# A nanobody against a Leptospira ATP-binding protein

The starting nanobody lay across a β-sheet of its target, an ATP-binding protein from Leptospira (possibly just one domain of it).

Target: MRDSDESMLVKHHGGSYVMFLPTDLTSIKELRSALRNSLTENRFSAKDISQIELAADEALTNSISANVKVSSDETIICRWLIRDHKFTLWIMDYGSGLKTEKLEAMPADTKPSNLKDYISYIQKHQEKKCEILPCRGSQIPHRNIGKGLQIIQSLMDSFRIMYHCGEGKISTNPDAKNIKGSIIELGFDASKHPA

Starting nanobody: EVQLVESGGGLVQAGGSLRLSCAASGSTFSSLLTRWYRQAPGKQRELVASIFVNGRTKYVDSVKGRFTISRDNAENTLYLQMNSLKPEDTAVYYCWDFRDGEGFQFYWGQGTQVTVSS

Modelled complex:
Amino acid sequence: MRDSDESMLVKHHGGSYVMFLPTDLTSIKELRSALRNSLTENRFSAKDISQIELAADEALTNSISANVKVSSDETIICRWLIRDHKFTLWIMDYGSGLKTEKLEAMPADTKPSNLKDYISYIQKHQEKKCEILPCRGSQIPHRNIGKGLQIIQSLMDSFRIMYHCGEGKISTNPDAKNIKGSIIELGFDASKHPA
Amino acid sequence: EVQLVESGGGLVQAGGSLRLSCAASGSTFSSLLTRWYRQAPGKQRELVASIFVNGRTKYVDSVKGRFTISRDNAENTLYLQMNSLKPEDTAVYYCWDFRDGEGFQFYWGQGTQVTVSS
């Protein structure tokens, strides 16, 4: 039986943050709270914060699921940077990598333009899949929406998946040799989203 | 560029001890999380021990009570004290270091062989 892990936030000068998160569903609300606090301190609008939180929730859920699928409980490493109304988040996991080449794009006529439309889209297109994920040291069912990566793409200004490999290499090629996990990158430029 | 150099591996009889070292060079940034991994023949690389910037440590169950990870910040060196070694501990041991800075700055050592004879 493994010891319970705790999250740890490291705040740096200049709007840089690192957070260490256990492979556990409680990490989702821990990251959300830390993001909300830092974005509020940097005067992001409530609308922008909500969209960033939702995208981050989906990204971290994917990273937790990826670790679980390969039986990894390695610490998930999050870093984010807030500078000049721009937000960038990186999430590093140790799963087998995400398979973005199989993602279905959201239809252009259904792309959410606000949180209300996004909730409506999710309710209409919810997939009833369950994954068994760790929560507070136990294993519980977690309903997977099945559209997490498309949601990230629709809410963020940029989205990229990279792979960390042996010997410290980072690649954008999902077929690279010796992949040890993925790094999800999200970008949001508040200047492109006037209130 | 940061370079990590492991040392201290070798051949030892079961029940013996080894102390692995991982020396970092070429960096002005502080370590935030440092780990030892190991990879036995025919097996996946596995996490053995971690030490965070705040001094908290974690261990895989199979080494708890036998292995101790530590860090000397003044010497920029990570250690793994391995006691009560078993043949199952035979592996190449790698250090891994995640450092402060922009983006993700992490580094792997090249590994050191530990062989435990019965």

CDR3 ran over target strand residues including I77, R79, W90 and M92. CDR1 covered the target's V18 and F20 and, with the framework, met its E74, while CDR2 reached toward the N-terminus. Numbering is sequential along each chain, not an antibody scheme.

Every structure and outcome here reflects a model's prediction, and nothing was measured at the bench. Each mutant was built on, and compared with, the best design so far, which I call the template. Substitution positions always refer to the binder.

## CDR3 and its neighbours on the sheet

For R to H at position 35 with F to L at position 104, the predicted outcome against the template was a large loss. R35 had formed a salt bridge with target E74 and hydrogen bonds to Y94 and the T75 backbone. F104 had rested on target I77, R79, W90, M92 and I183. The mutant had no reliable pose, and this pair alone could not separate the causes.

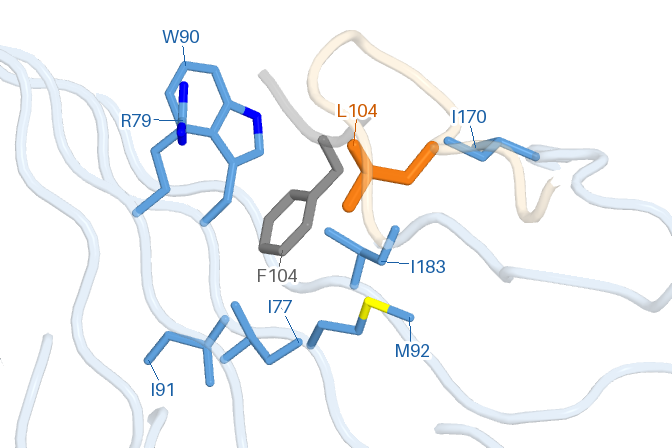
F to L at position 104, laid onto the template's pose near target W90, M92 and I183, with the old side chain gray, the new one orange and target residues blue. Dashes in these pictures mark polar contacts in a single prediction; the discussion ignores those that don't recur across predictions.

With F to I at position 52 and F to R at position 104, computed binding decreased sharply. F52 had packed against target M8 and F20. The model could not place this mutant with confidence. Putting a charge on the largely hydrophobic patch under position 104 may have been costly, but either substitution could have contributed.

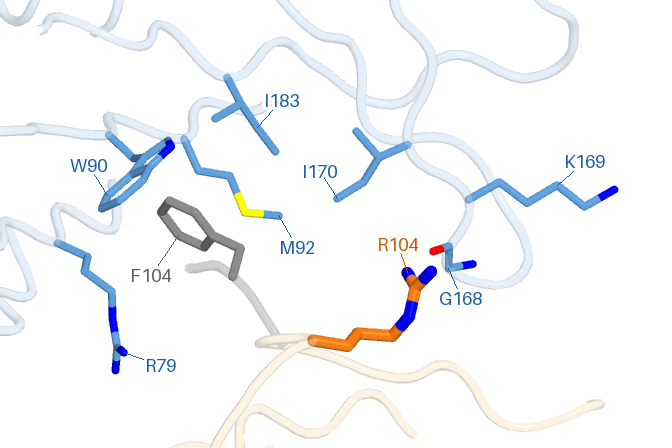
F to R at position 104, overlaid on the template's pose beside target R79, W90 and M92.

A mutant combining K to T at position 58, F to Y at position 98, R to G at position 99 and G to D at position 103 was predicted to underperform the template badly. K58 had paired with target D5, F98 had covered V18, F20 and I77, and the G103 backbone had hydrogen-bonded to R79. R99 had no stable contact. No dependable pose emerged to single out a cause.

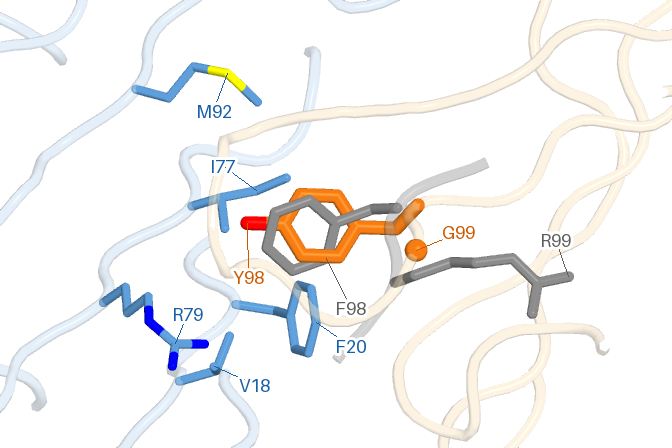
F to Y at position 98 and R to G at position 99, near target V18, F20 and I77.

## The CDR2 and CDR1 edges

Relative to the template, the mutant with R to P at position 56 was predicted to bind worse. R56 had hydrogen-bonded to the backbone of target E6. Proline cannot donate such a bond and also constrains the loop, though the pose was too uncertain to show which mattered.

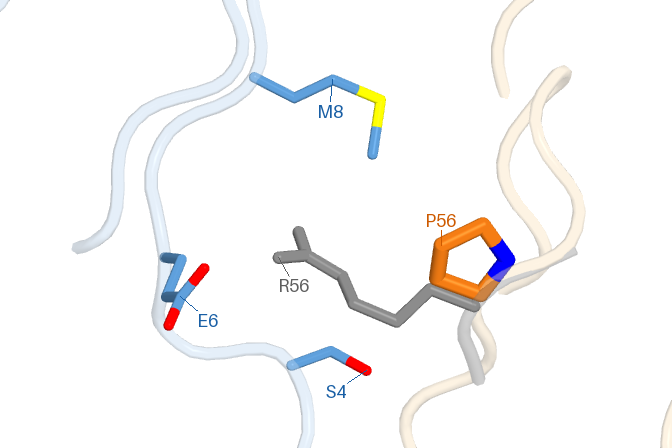
R to P at position 56, beside target S4, E6 and M8.

When G replaced L at position 32, the modelled complex was weaker. Leucine had packed on target V18 and F20, whereas glycine only grazed M8 and F20. Binder Y37 and L47 also lost contact with target E74, despite new contacts elsewhere. I inferred that this hydrophobic surface needed a side chain to cover it.

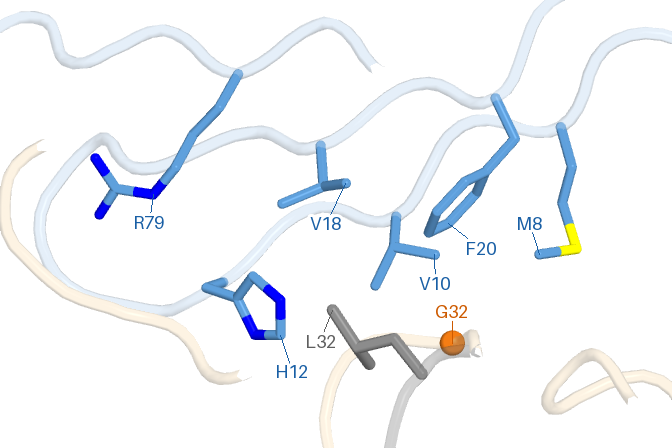
L to G at position 32, facing target M8, V18 and F20.

## The patch around W90 and M92

The predicted result of F to Q at position 104 was a heavy loss, with no trustworthy pose. Glutamine put a polar amide where the ring had met target W90, M92 and I183, which suggested that this patch favored a nonpolar partner.

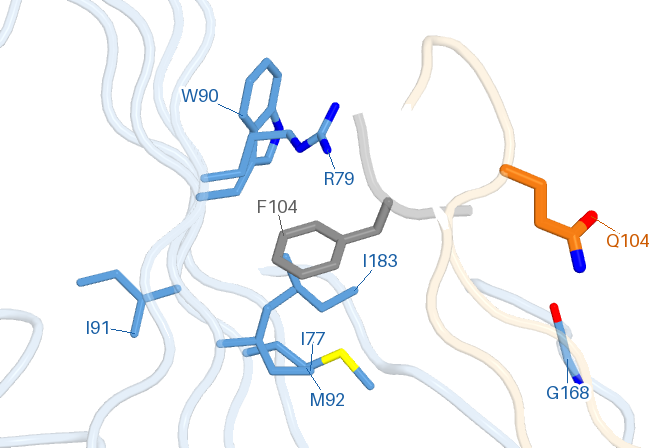
F to Q at position 104, superimposed on the template's pose near target W90, M92 and I183.

For F to L at position 104 alone, predicted binding increased, and this mutant became the template. Leucine kept the packing on target W90, M92 and I183 while giving up I77 and R79. Perhaps the smaller hydrophobe seated more comfortably. This also implicated H35, alone or in combination, in the first mutant's loss.

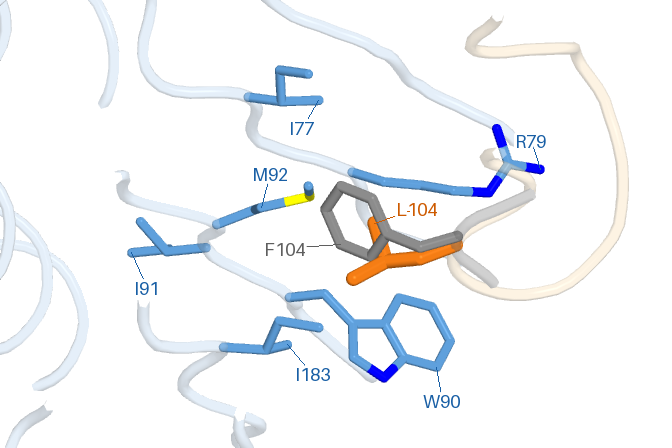
F to L at position 104, against target W90, M92 and I183.

## Position 59 and the E74 loop

With Y to F at position 59, the binder was predicted to perform like the template. Neither ring touched the target consistently, so the hydroxyl presumably mattered little. The substitution was not kept.

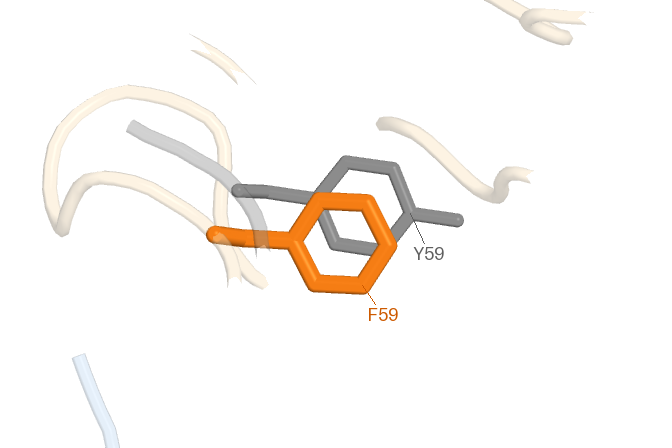
Y to F at position 59, with no target residue close enough to draw.

Against the template, the mutant with R to S at position 35 and Y to F at position 59 was predicted to bind better, and both substitutions were carried forward. Serine gave up arginine's bonds to target E74 and Y94 and made no lasting contact. F59 now packed on target M1, and binder K58 gained a hydrogen bond to the target's D73 backbone.

Since F59 alone had been neutral, S35 or the pairing seemed responsible, although the contacts did not clearly explain why. The salt bridge was evidently dispensable, so its removal alone could not account for the H35 result.

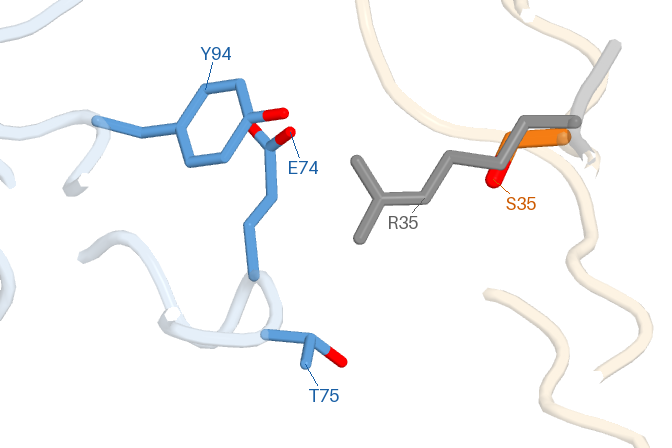
R to S at position 35, near target E74, T75 and Y94.

## Across the V18 and F20 face

When L to F at position 32, F to I at position 98, G to N at position 101 and F to Y at position 106 were introduced, the computed complex was much weaker. L32 and F98 had shared target V18 and F20, the G101 backbone had bonded to R79, and F106 had lain on M92, H164, G168 and I170. Without a credible pose, I could not apportion the loss.

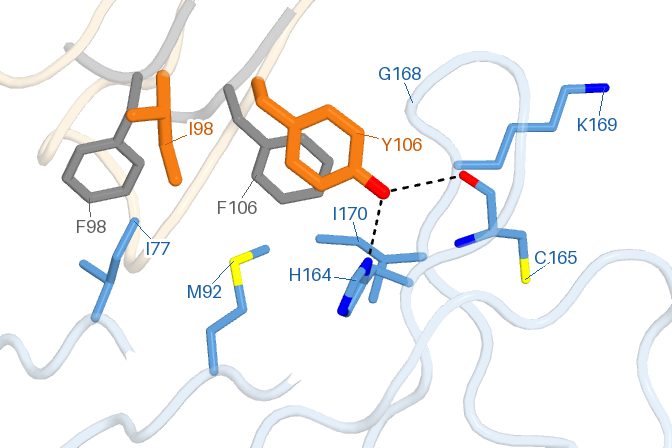
F to Y at position 106 and F to I at position 98, near target I77, M92, H164 and I170.

For L to W at position 32, S to K at position 35, F to L at position 98 and Q to N at position 105, the predicted outcome was a gain, and all four entered the template. W32 kept target V18 and F20 and reached R79, while L98 released V18 but held F20 and I77. K35 restored the salt bridge to target E74 and the hydrogen bond to Y94. Position 105 had no steady contact either way.

A larger residue at 32 may have complemented a smaller one at 98, but no substitution was isolated.

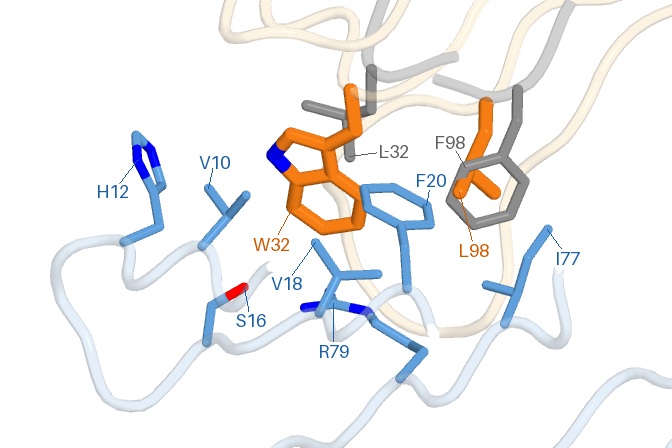
L to W at position 32 and F to L at position 98, over target V18, F20, I77 and R79.

Predicted binding fell steeply with L to I at position 33, E to K at position 102, L to P at position 104 and F to N at position 106. L33 had touched target F20, E102 had paired with R83, and L104 and F106 had covered M92 and I183. The pose became uncertain. Charge reversal beside an arginine, a kinked backbone and lost hydrophobic cover were all plausible causes.

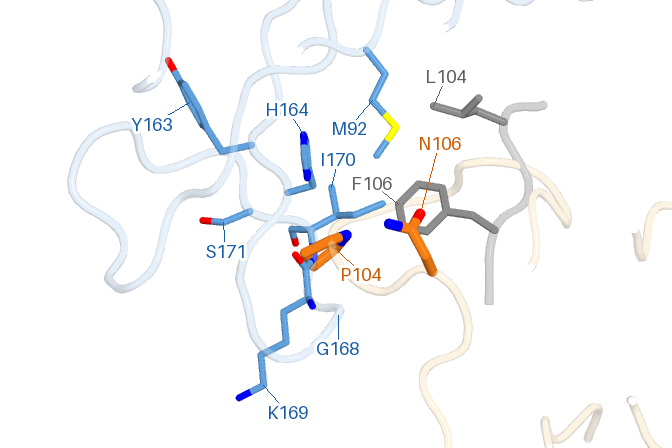
L to P at position 104 and F to N at position 106, laid onto the template's pose near target M92, H164 and I170.

## The target's N-terminus

The mutant with L to I at position 33, N to V at position 54, R to H at position 56 and F to N at position 59 fell far short of the template in the prediction. I33 still packed on target F20, but V54 only brushed M8, which N54 had packed against. H56 traded the bond to target E6 for packing on R2, and N59 lost a marginal contact with D3. Binder W96, L98 and L104 each lost some packing too, suggesting that the combination disturbed the wider interface.

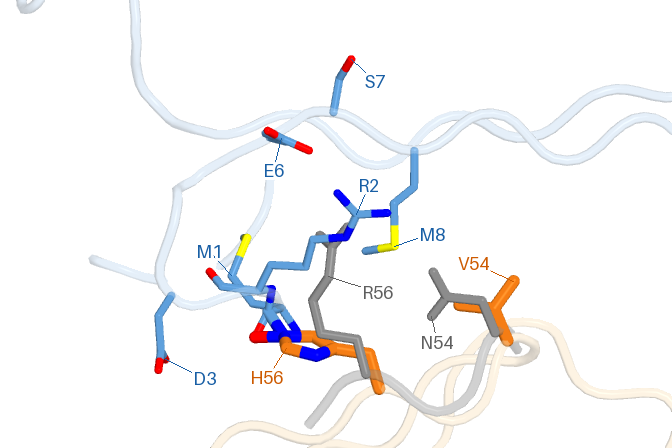
R to H at position 56 and N to V at position 54, near target R2, E6 and M8.

## CDR3 along R79

Compared with the template, the mutant with G to S at position 101 was predicted to bind far worse. The backbone hydrogen bond to target R79 survived, and binder F106 lost its packing on target I183, hardly enough to explain so large a drop. The loop may have needed a conformation that glycine adopts most easily.

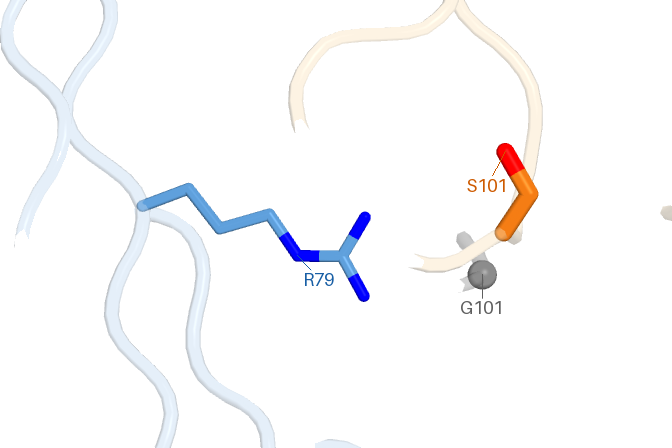
G to S at position 101, beside target R79.

When D replaced G at position 103, the modelled complex was much weaker. Aspartate retained the backbone bond to target R79 and packed on W90. Elsewhere, binder R56 lost its bond to target E6, and binder R45 came near the like-charged target K180. I suspected that a carboxylate was poorly accommodated against the tryptophan.

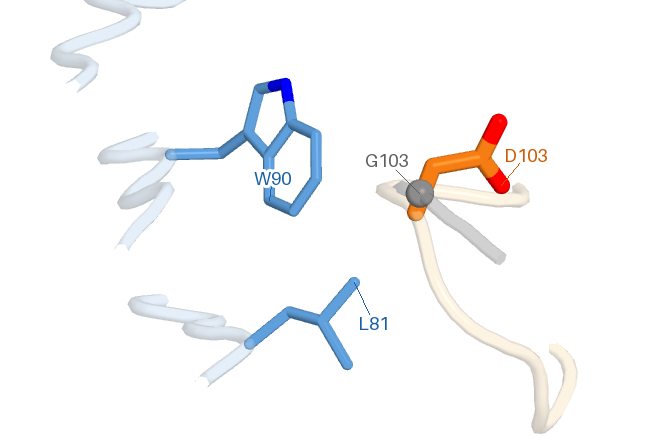
G to D at position 103, next to target L81 and W90.

The predicted outcome for F to Y at position 52 with G to A at position 103 was a wash, and neither was kept. Y52 still packed on target M8 and F20 and added a hydrogen bond to T75. A103 kept the bond to target R79 and touched W90. Unless the effects cancelled, position 103 had room for a methyl group, which hinted that aspartate's trouble was its charge or greater size.

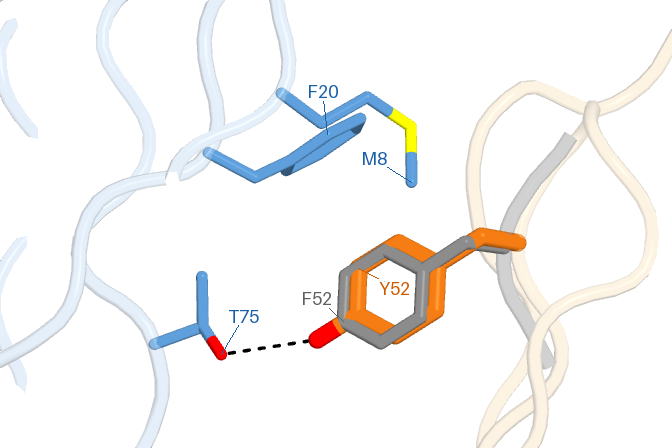
F to Y at position 52, among target M8, F20 and T75.

With R to G at position 56 and L to I at position 104, computed binding decreased. G56 lost the bond to target E6. I104 held target W90 and M92 but exchanged R79 and I183 for I77, while binder W32 lost R79 and F106 lost I183. Either the missing hydrogen bond or isoleucine's β-branched shape could have been responsible.

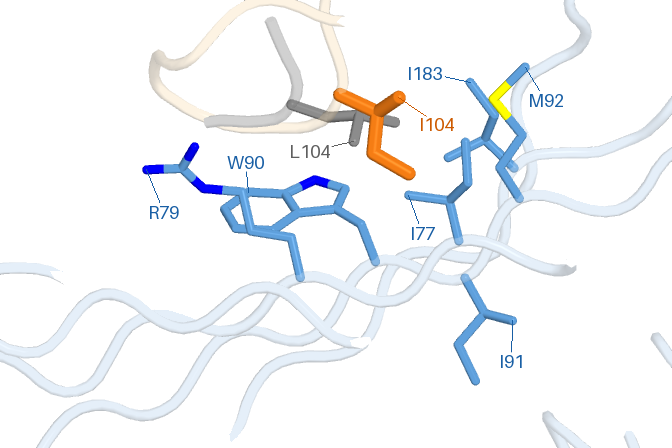
L to I at position 104, near target I77, W90, M92 and I183.

## What the target wants

The best design carried W32, K35, F59, L98, L104 and N105. It had a confidently modelled interface and was predicted to bind far better than the starting nanobody.

Final nanobody: EVQLVESGGGLVQAGGSLRLSCAASGSTFSSWLTKWYRQAPGKQRELVASIFVNGRTKFVDSVKGRFTISRDNAENTLYLQMNSLKPEDTAVYYCWDLRDGEGLNFYWGQGTQVTVSS

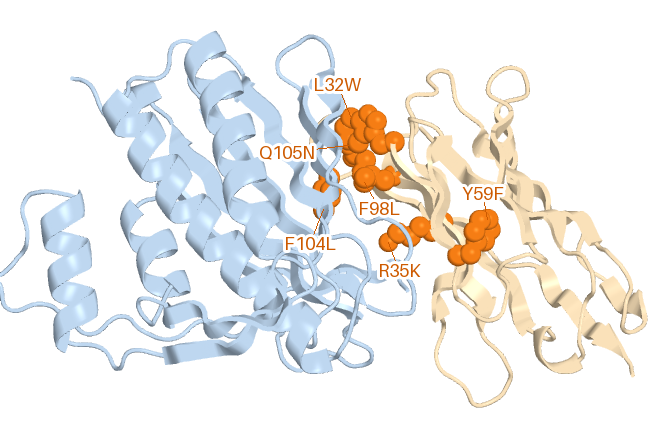
The final complex, with the target pale blue, the binder pale orange and side chains that differ from the start shown as orange spheres.

The predictions favored hydrophobic cover on both parts of the sheet. Binder W32, L33, F52, W96 and L98 covered the target's V18, F20 and I77 region, while L104 and F106 covered the area around W90, M92 and I183. Leucine was preferred to phenylalanine at 104. The predictions also favored glycine at 101 and a small, uncharged residue at 103, both bonding to target R79 through their backbones.

Polar contacts lined the rim: binder R56 with the target's E6 backbone, K58 with D5, K64 with D3, D100 with R79 and E102 with R83. Of these, only R56 was tested alone, and every mutant replacing it was a predicted loss. Binder K35 paired with target E74, although serine there had also been compatible with a predicted gain.

The predictions argued against glycine at 32, proline at 56, serine at 101, aspartate at 103, a polar residue at 104 and, less directly, histidine at 35.